# Side-chain swaps in a nanobody against a DUF2442 protein

The target is a DUF2442 domain-containing protein from Mucilaginibacter.

Target sequence: MESETPSFRFALEYAGESVNCEVVMKSACYDILFDDRWMASIEHTDDFTWIQASGVILPESIIDEIGLRVESEYK

Starting nanobody, numbered sequentially along the chain: QVQLQESGGGLVQAGGSLRLSCKASGIAFSSAMTTWYRQAPGKERELVALIFPSGFPGTVDSVKGRFTISRDNVQNTVYLEMNNLKPEDTAVYYCNARDPATKRDYWGQGTQVTVSS

Predicted structure:
């Protein structure tokens, strides 16, 4: 039985390109896909910041932008 | 018909360098996101580096500062320059390209990289 995982998509400007960013909520992190290709996992820290846990190194501004969208989408 | 061919692998001493090549036919790398993956025995295939159609590159943290991805549009070839190689870099390296129109992934056959201590 597959468990349901919440996800949402939005257009993100990255590296001079508009990519379809998909965020998939997991138990301890959020998986980030650009145009359906897994890029990274990010986490919300105890001190109100977003950090990258794994994957392709993304600029801090991109991590922060995605994190703000997570906060907006889920509250 | 899309085909990808990796080359440049081999046996190298720790601290050494290799340059992998991925040459494509049937798809232009200038219009496709290209990704290098690797798979070590008993482990899952993992992302190593990618290059967007724009030419913007990215790498994972474990190879930051050691691996560089680049592209030659005239030769329709993507390269992975691997420096300061470590035994943990030992793996079969695979090239992947995604056709933006069809969203279809294409894979090469892989090239073995072995780093001895």
């Amino acid at each position: 039985m597959e468990s349901e995982t919440p996800s949402f998509r939005f257009a993100l400007e990255y590296a001079g390109e508009s990519v379809n960013c998909e965020v998939v909520m997991k138990s301890a992190c959020y998986d980030i896909l650009f145009d359906d290709r897994w890029m990274a996992s990010i986490e919300h820290t105890d001190d109100f910041t977003w950090i990258q846990a794994s994957g392709v190194i993304l600029p801090e501004s991109i991590i922060d932008e995605i994190g703000l969208r997570v906060e907006s989408e889920y509250k | 018909q899309v085909q990808l061919q990796e080359s440049g692998g081999g046996l190298v001493q720790a601290g050494g360098s290799l340059r992998l090549s991925c040459k494509a036919s049937g798809i232009a790398f200038s219009s496709a996101m290209t990704t290098w993956y690797r798979q070590a025995p008993g482990k899952e295939r993992e992302l190593v580096a990618l290059i967007f159609p724009s030419g913007f590159p990215g790498t994972v943290d474990s190879v930051k500062g050691r691996f560089t991805i680049s592209r030659d549009n005239v030769q329709n070839t993507v390269y992975l320059e691997m420096n300061n190689l470590k035994p943990e870099d030992t793996a079969v390296y695979y090239c992947n390209a995604r056709d933006p129109a069809t969203k279809r992934d294409y894979w090469g056959q892989g090239t073995q990289v072995t780093v001895s201590s």

All structures and binding changes here are computed predictions, not laboratory measurements.

## Step 1

Problem: What does D105→E do in the binder's CDR3?

Solution: It is expected to reduce affinity. D105 forms a salt bridge with target R37, and the variant cannot be placed reliably. Glutamate keeps the charge, so its extra length may fit poorly in this setting.

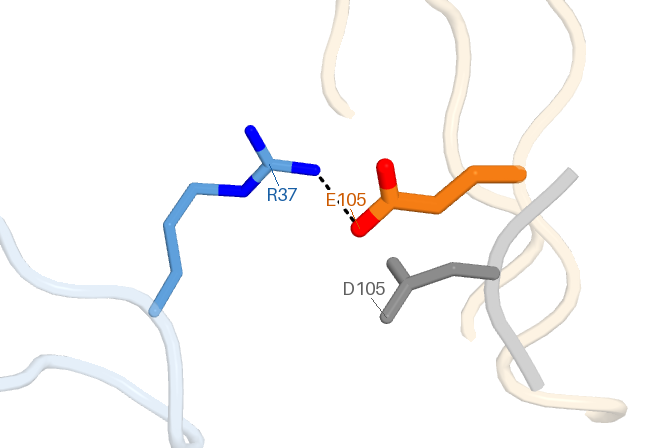
D105→E beside target R37, with the old side chain gray, the new one orange and target residues blue. Only one of the repeated predictions is pictured each time, with dashes for its possible hydrogen bonds; the text follows the consensus of the predictions, so the two can differ.

## Step 2

Problem: How does F29→L in CDR1 fare?

Solution: Affinity is expected to stay about the same. Neither side chain touches the target consistently, and the starting design remains the current lead.

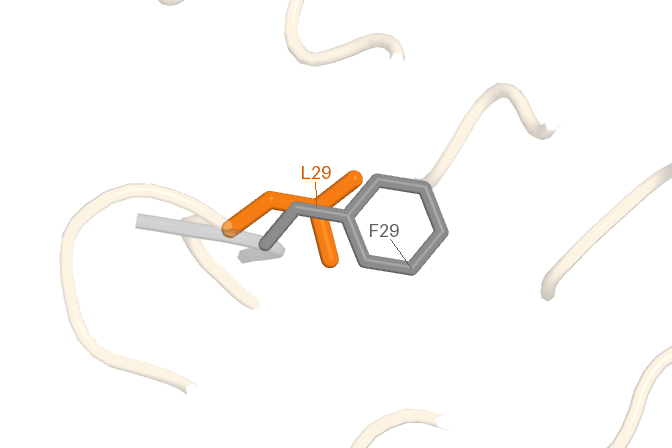
F29→L, with no target residue close enough to draw.

## Step 3

Problem: What follows from G58→L in CDR2?

Solution: Predicted affinity is essentially unchanged, and the swap is set aside. Glycine only grazes target V56, whereas leucine lies against target Y14, V56 and L58. Losses may offset this: binder L50 leaves target V56, binder F52 leaves M39, and binder S54 loses a hydrogen bond to E17.

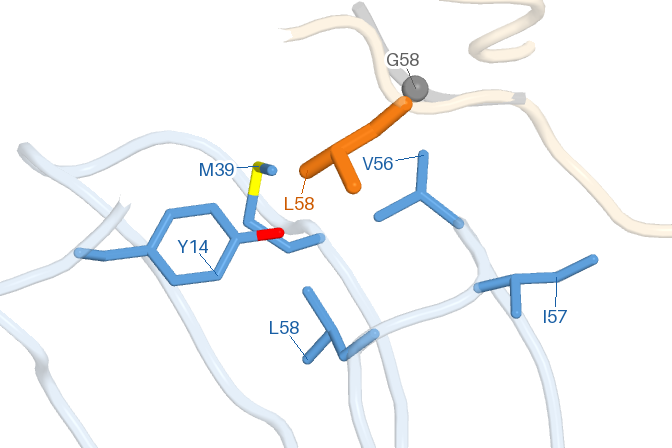
G58→L near target Y14, V56 and L58.

## Step 4

Problem: What happens with N96→Y in CDR3?

Solution: The swap is expected to reduce affinity. N96 hydrogen-bonds to target R37, and tyrosine yields no dependable complex. Its ring may be too bulky for that spot.

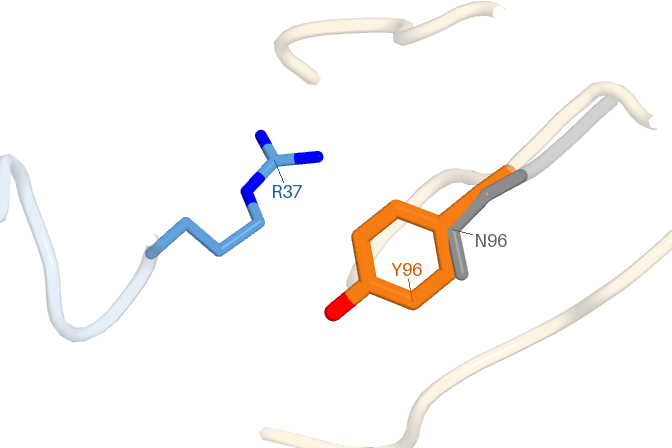
N96→Y beside target R37.

## Step 5

Problem: What is the effect of P53→A in CDR2?

Solution: Reduced affinity is expected, and the binding mode becomes uncertain. P53 only brushes target E17, so contacts explain little. Proline's rigidity may help shape the loop.

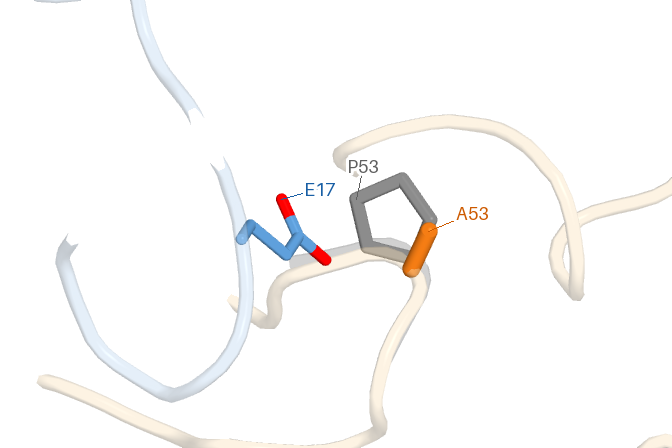
P53→A near target E17.

## Step 6

Problem: How do F29→L and A32→L in CDR1 fare with R98→Y in CDR3?

Solution: The trio is expected to enhance affinity and becomes the current lead. R98 hydrogen-bonds to the backbone of target D35 but holds a positive charge close to target R37. Tyrosine removes that charge, rests against D36 and R37, and hydrogen-bonds to D36. Binder K103 gains a salt bridge to D36, although binder Y37 and N96 lose their hydrogen bonds to R37. Positions 29 and 32 make no lasting contact, so relief of repulsion at 98 is plausible, but untested alone.

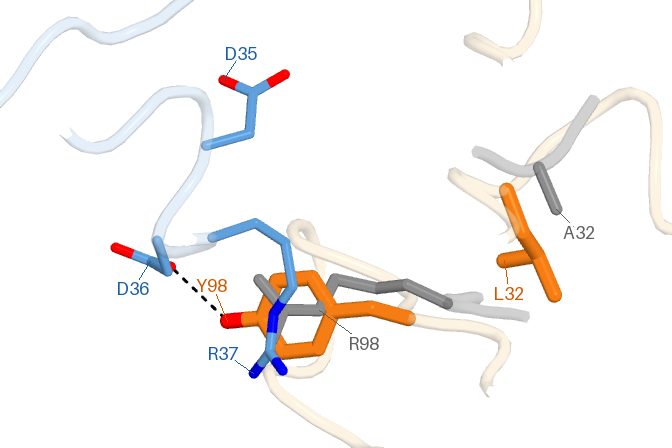
R98→Y and A32→L, with target D35, D36 and R37.

## Step 7

Problem: What do F52→L and P53→S do together in CDR2?

Solution: They are expected to reduce affinity. F52 spreads across target Y14, E17, F34 and M39, while leucine reaches only Y14. Serine adds a hydrogen bond to E17, apparently too little to offset the lost ring, the lost proline or both.

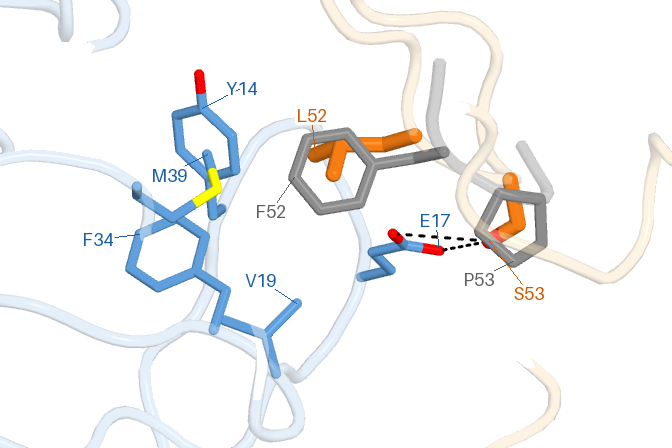
F52→L and P53→S near target Y14, E17, F34 and M39.

## Step 8

Problem: What comes of pairing L50→R with S54→V in CDR2?

Solution: The pair is expected to reduce affinity sharply, and no credible complex emerges. L50 sits against target M39 and V56, a nonpolar patch ill suited to a charge. Valine lacks the hydroxyl that S54 offers to target E17. Either swap could be responsible.

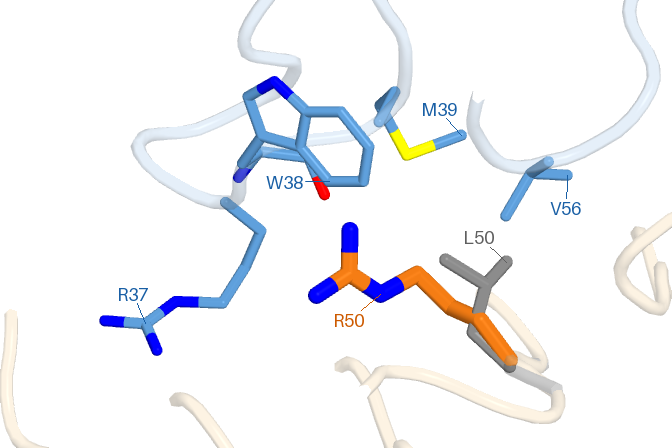
L50→R overlaid on the earlier pose, near target R37, M39 and V56.

## Step 9

Problem: How does F56→V in CDR2 combine with D105→E in CDR3?

Solution: This combination is expected to enhance affinity and takes over as the current lead. Binder V56 keeps phenylalanine's contact with target A15 but gives up Y14, while E105 preserves the salt bridge to R37. These contacts do not explain the gain. Since D105→E fares worse in step 1, its effect may depend on its neighbors, or F56→V may outweigh it.

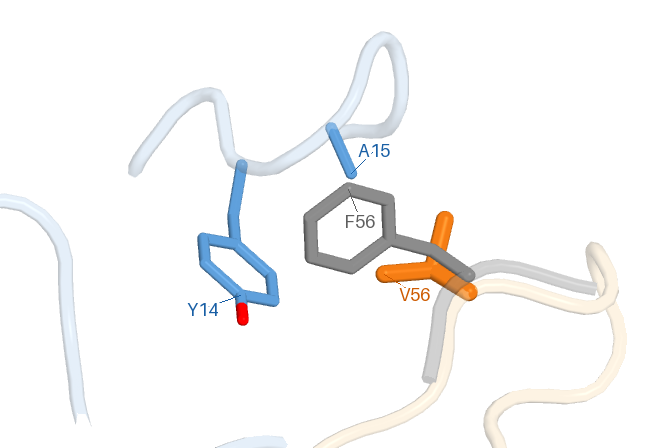
F56→V beside target Y14 and A15.

## Step 10

Problem: What does S54→Y do in CDR2?

Solution: A large reduction in affinity is expected. Serine hydrogen-bonds to target E17, whereas the tyrosine variant has no reliable placement. Both carry a hydroxyl, so the likely difficulty is fitting a ring against the target's strands.

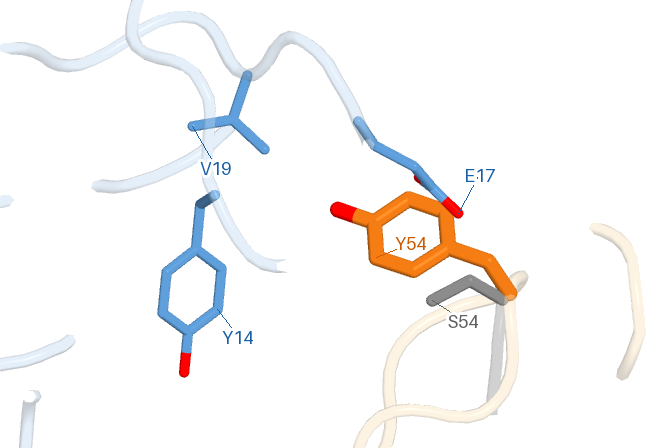
S54→Y overlaid on the earlier pose, near target Y14, E17 and V19.

## Step 11

Problem: How do F52→N and S54→P fare in CDR2?

Solution: They are expected to reduce affinity greatly, leaving the pose unresolved. Small, polar asparagine is probably a poor substitute for the ring covering target Y14, F34 and M39. Proline cannot make serine's hydrogen bond to E17 and may distort the loop.

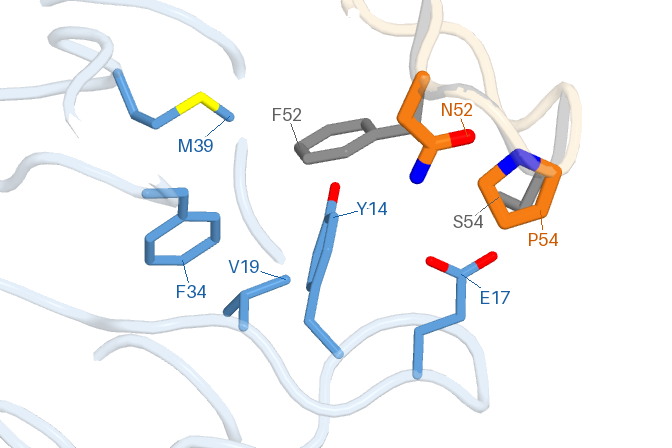
F52→N and S54→P overlaid on the earlier pose, near target Y14, E17, F34 and M39.

## Step 12

Problem: What results from N96→D with Y98→H in CDR3?

Solution: Together they are expected to reduce affinity. Aspartate turns a hydrogen bond to target R37 into a salt bridge. Histidine still touches R37 and bonds to the D35 backbone, but loses tyrosine's hold on D36. That loss, or placing another acid near binder E105, may outweigh the new bridge.

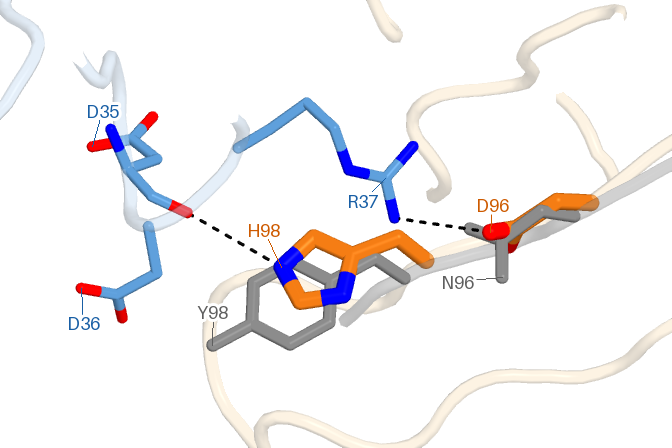
N96→D and Y98→H beside target D35, D36 and R37.

## Step 13

Problem: What does L50→Q do in CDR2?

Solution: It is expected to reduce affinity. Glutamine touches target M39 and V56 just as leucine does, so the difference is probably chemical: a polar amide gives up water and finds no good partner on this nonpolar patch.

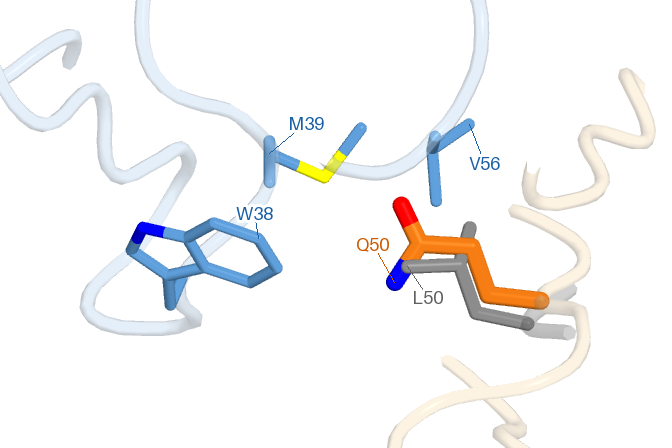
L50→Q against target M39 and V56.

## Step 14

Problem: What is the effect of P100→K in CDR3?

Solution: Enhanced affinity is expected, making this variant the current lead. Proline merely rests against target D35. Lysine keeps that contact and adds a salt bridge, which suggests that this acidic loop rewards positive charge.

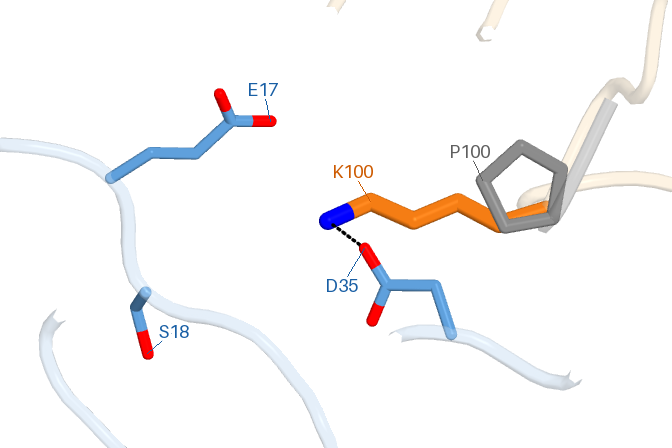
P100→K near target E17, S18 and D35.

## Step 15

Problem: How do Y98→Q and K103→R fare in CDR3?

Solution: The pair is expected to reduce affinity. Arginine extends lysine's salt bridging from target D36 to D35 as well. Glutamine bonds to the D35 backbone but gives up tyrosine's contacts with D36 and R37, and binder L47 and D61 lose touch with target W38 and I57. The missing ring is a plausible cause, though not an isolated one.

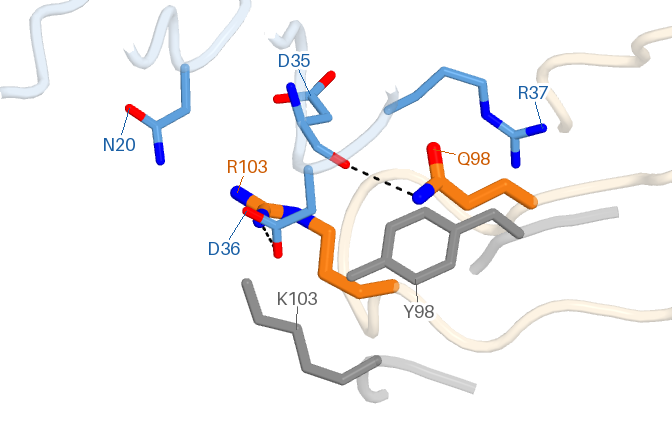
Y98→Q and K103→R beside target D35, D36 and R37.

## Step 16

Problem: What follows from M33→W in CDR1 with S54→A in CDR2?

Solution: These swaps are expected to enhance affinity, and both enter the current lead. Methionine touches only target R37, while tryptophan spans E17, V19, F34, D35 and R37 and hydrogen-bonds to E17. Alanine gives up serine's bond to E17 and just skims A15 and G16. Binder F52 shifts from target E17 and F34 toward A15. Tryptophan may be filling a broad hollow while taking over serine's role, though neither swap is tested alone.

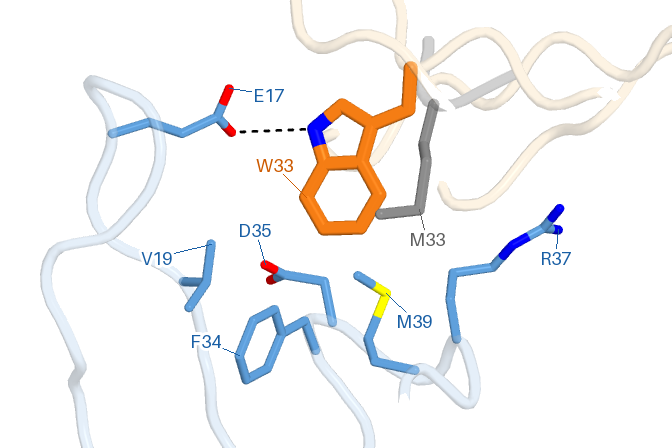
M33→W among target E17, V19, F34, D35 and R37.

## Step 17

Problem: What do F52→K in CDR2 and K100→T in CDR3 do together?

Solution: They are expected to reduce affinity steeply, with no trustworthy pose. In the current lead, F52 lies against target Y14 and A15, while K100 forms salt bridges with E17 and D35 and hydrogen-bonds to the S18 backbone. Lysine probably suits the nonpolar site poorly, and threonine is short and uncharged.

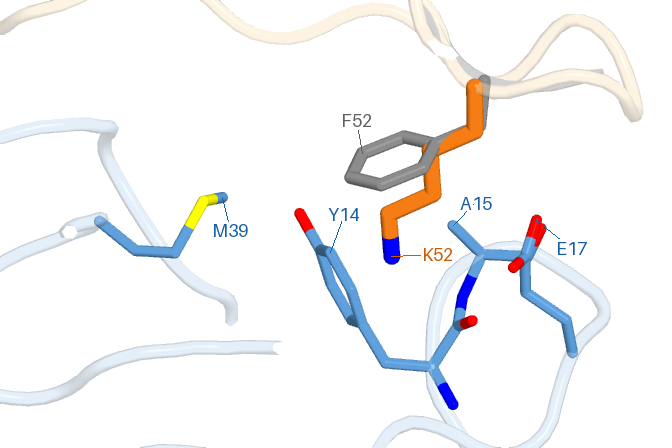
F52→K overlaid on the earlier pose, near target Y14, A15, E17 and M39.

## Step 18

Problem: How does L50→G in CDR2 fare with K100→Q in CDR3?

Solution: Here affinity is expected to be greatly reduced, and the binder cannot be positioned with confidence. Glycine has no side chain to cover target M39 and V56, and neutral glutamine cannot form salt bridges with E17 and D35. Their shares of the loss cannot be separated.

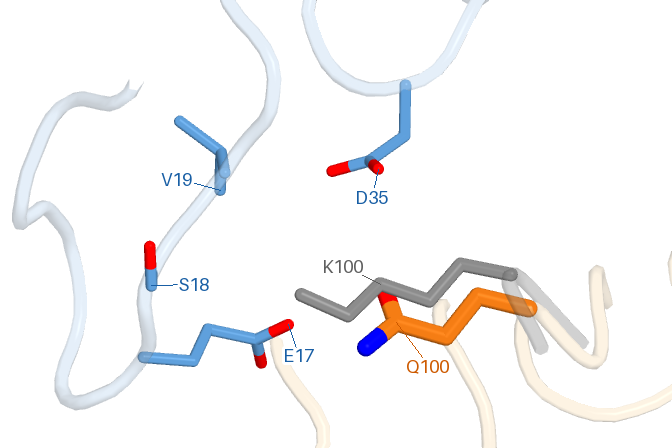
K100→Q overlaid on the earlier pose, near target E17, S18 and D35.

## Step 19

Problem: What comes of L50→T and T59→V in CDR2 with Y98→Q in CDR3?

Solution: The trio is expected to reduce affinity substantially. Threonine keeps target V56 but loses M39, and glutamine only grazes D35 and R37, where tyrosine bonds and packs. Binder W33 shifts from target E17 and V19 toward M39. Valine preserves the backbone hydrogen bond to target I57, so positions 50 and 98 are the likelier causes.

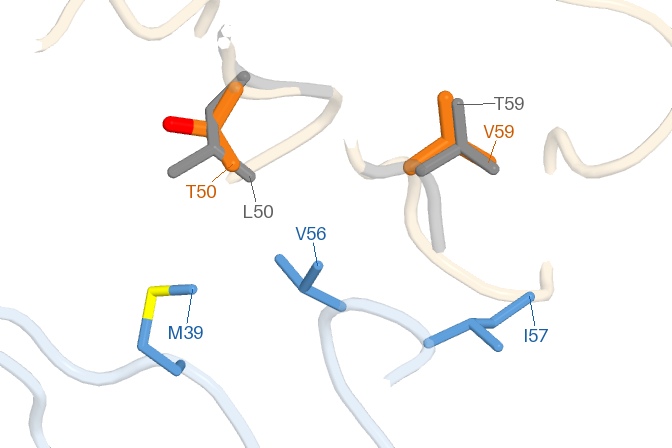
L50→T and T59→V near target M39, V56 and I57.

## The resulting design

The best design is that of step 16, carrying F29→L, A32→L, M33→W, S54→A, F56→V, R98→Y, P100→K and D105→E. Its interface is confidently modelled, and its predicted affinity is far above that of the start.

Final sequence: QVQLQESGGGLVQAGGSLRLSCKASGIALSSLWTTWYRQAPGKERELVALIFPAGVPGTVDSVKGRFTISRDNVQNTVYLEMNNLKPEDTAVYYCNAYDKATKREYWGQGTQVTVSS

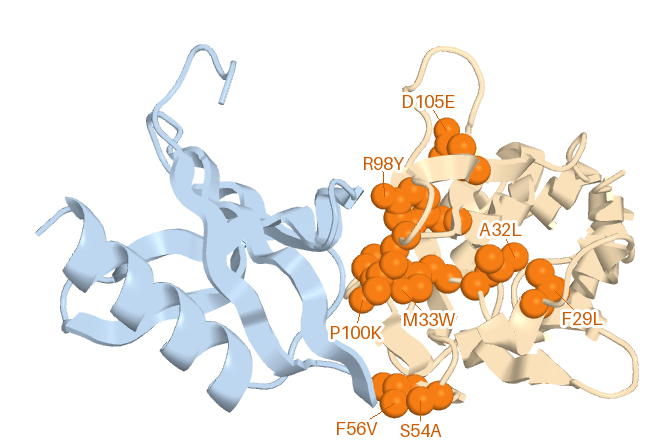
The final complex, with the target pale blue, the binder pale orange and changed side chains as orange spheres.

## What the target wants

The predictions favor nonpolar cover from CDR2: binder L50 on target M39 and V56, and an aromatic F52 beside target Y14. Binder T59 pairs its backbone with target I57, supported by nearby framework contacts. The best design also lays a large ring, W33, between target E17 and R37.

Charge preferences are local. Binder K100 and K103 match target E17, D35 and D36, while target R37 is met by acidic E105, polar Y37 and N96, and neutral, aromatic Y98.

The predictions argue against polar or shortened side chains at binder positions 50 and 52, bulk at 54 or 96, and replacing P53. Designs that give up Y98 or K100 also fare worse, although those swaps always come with others.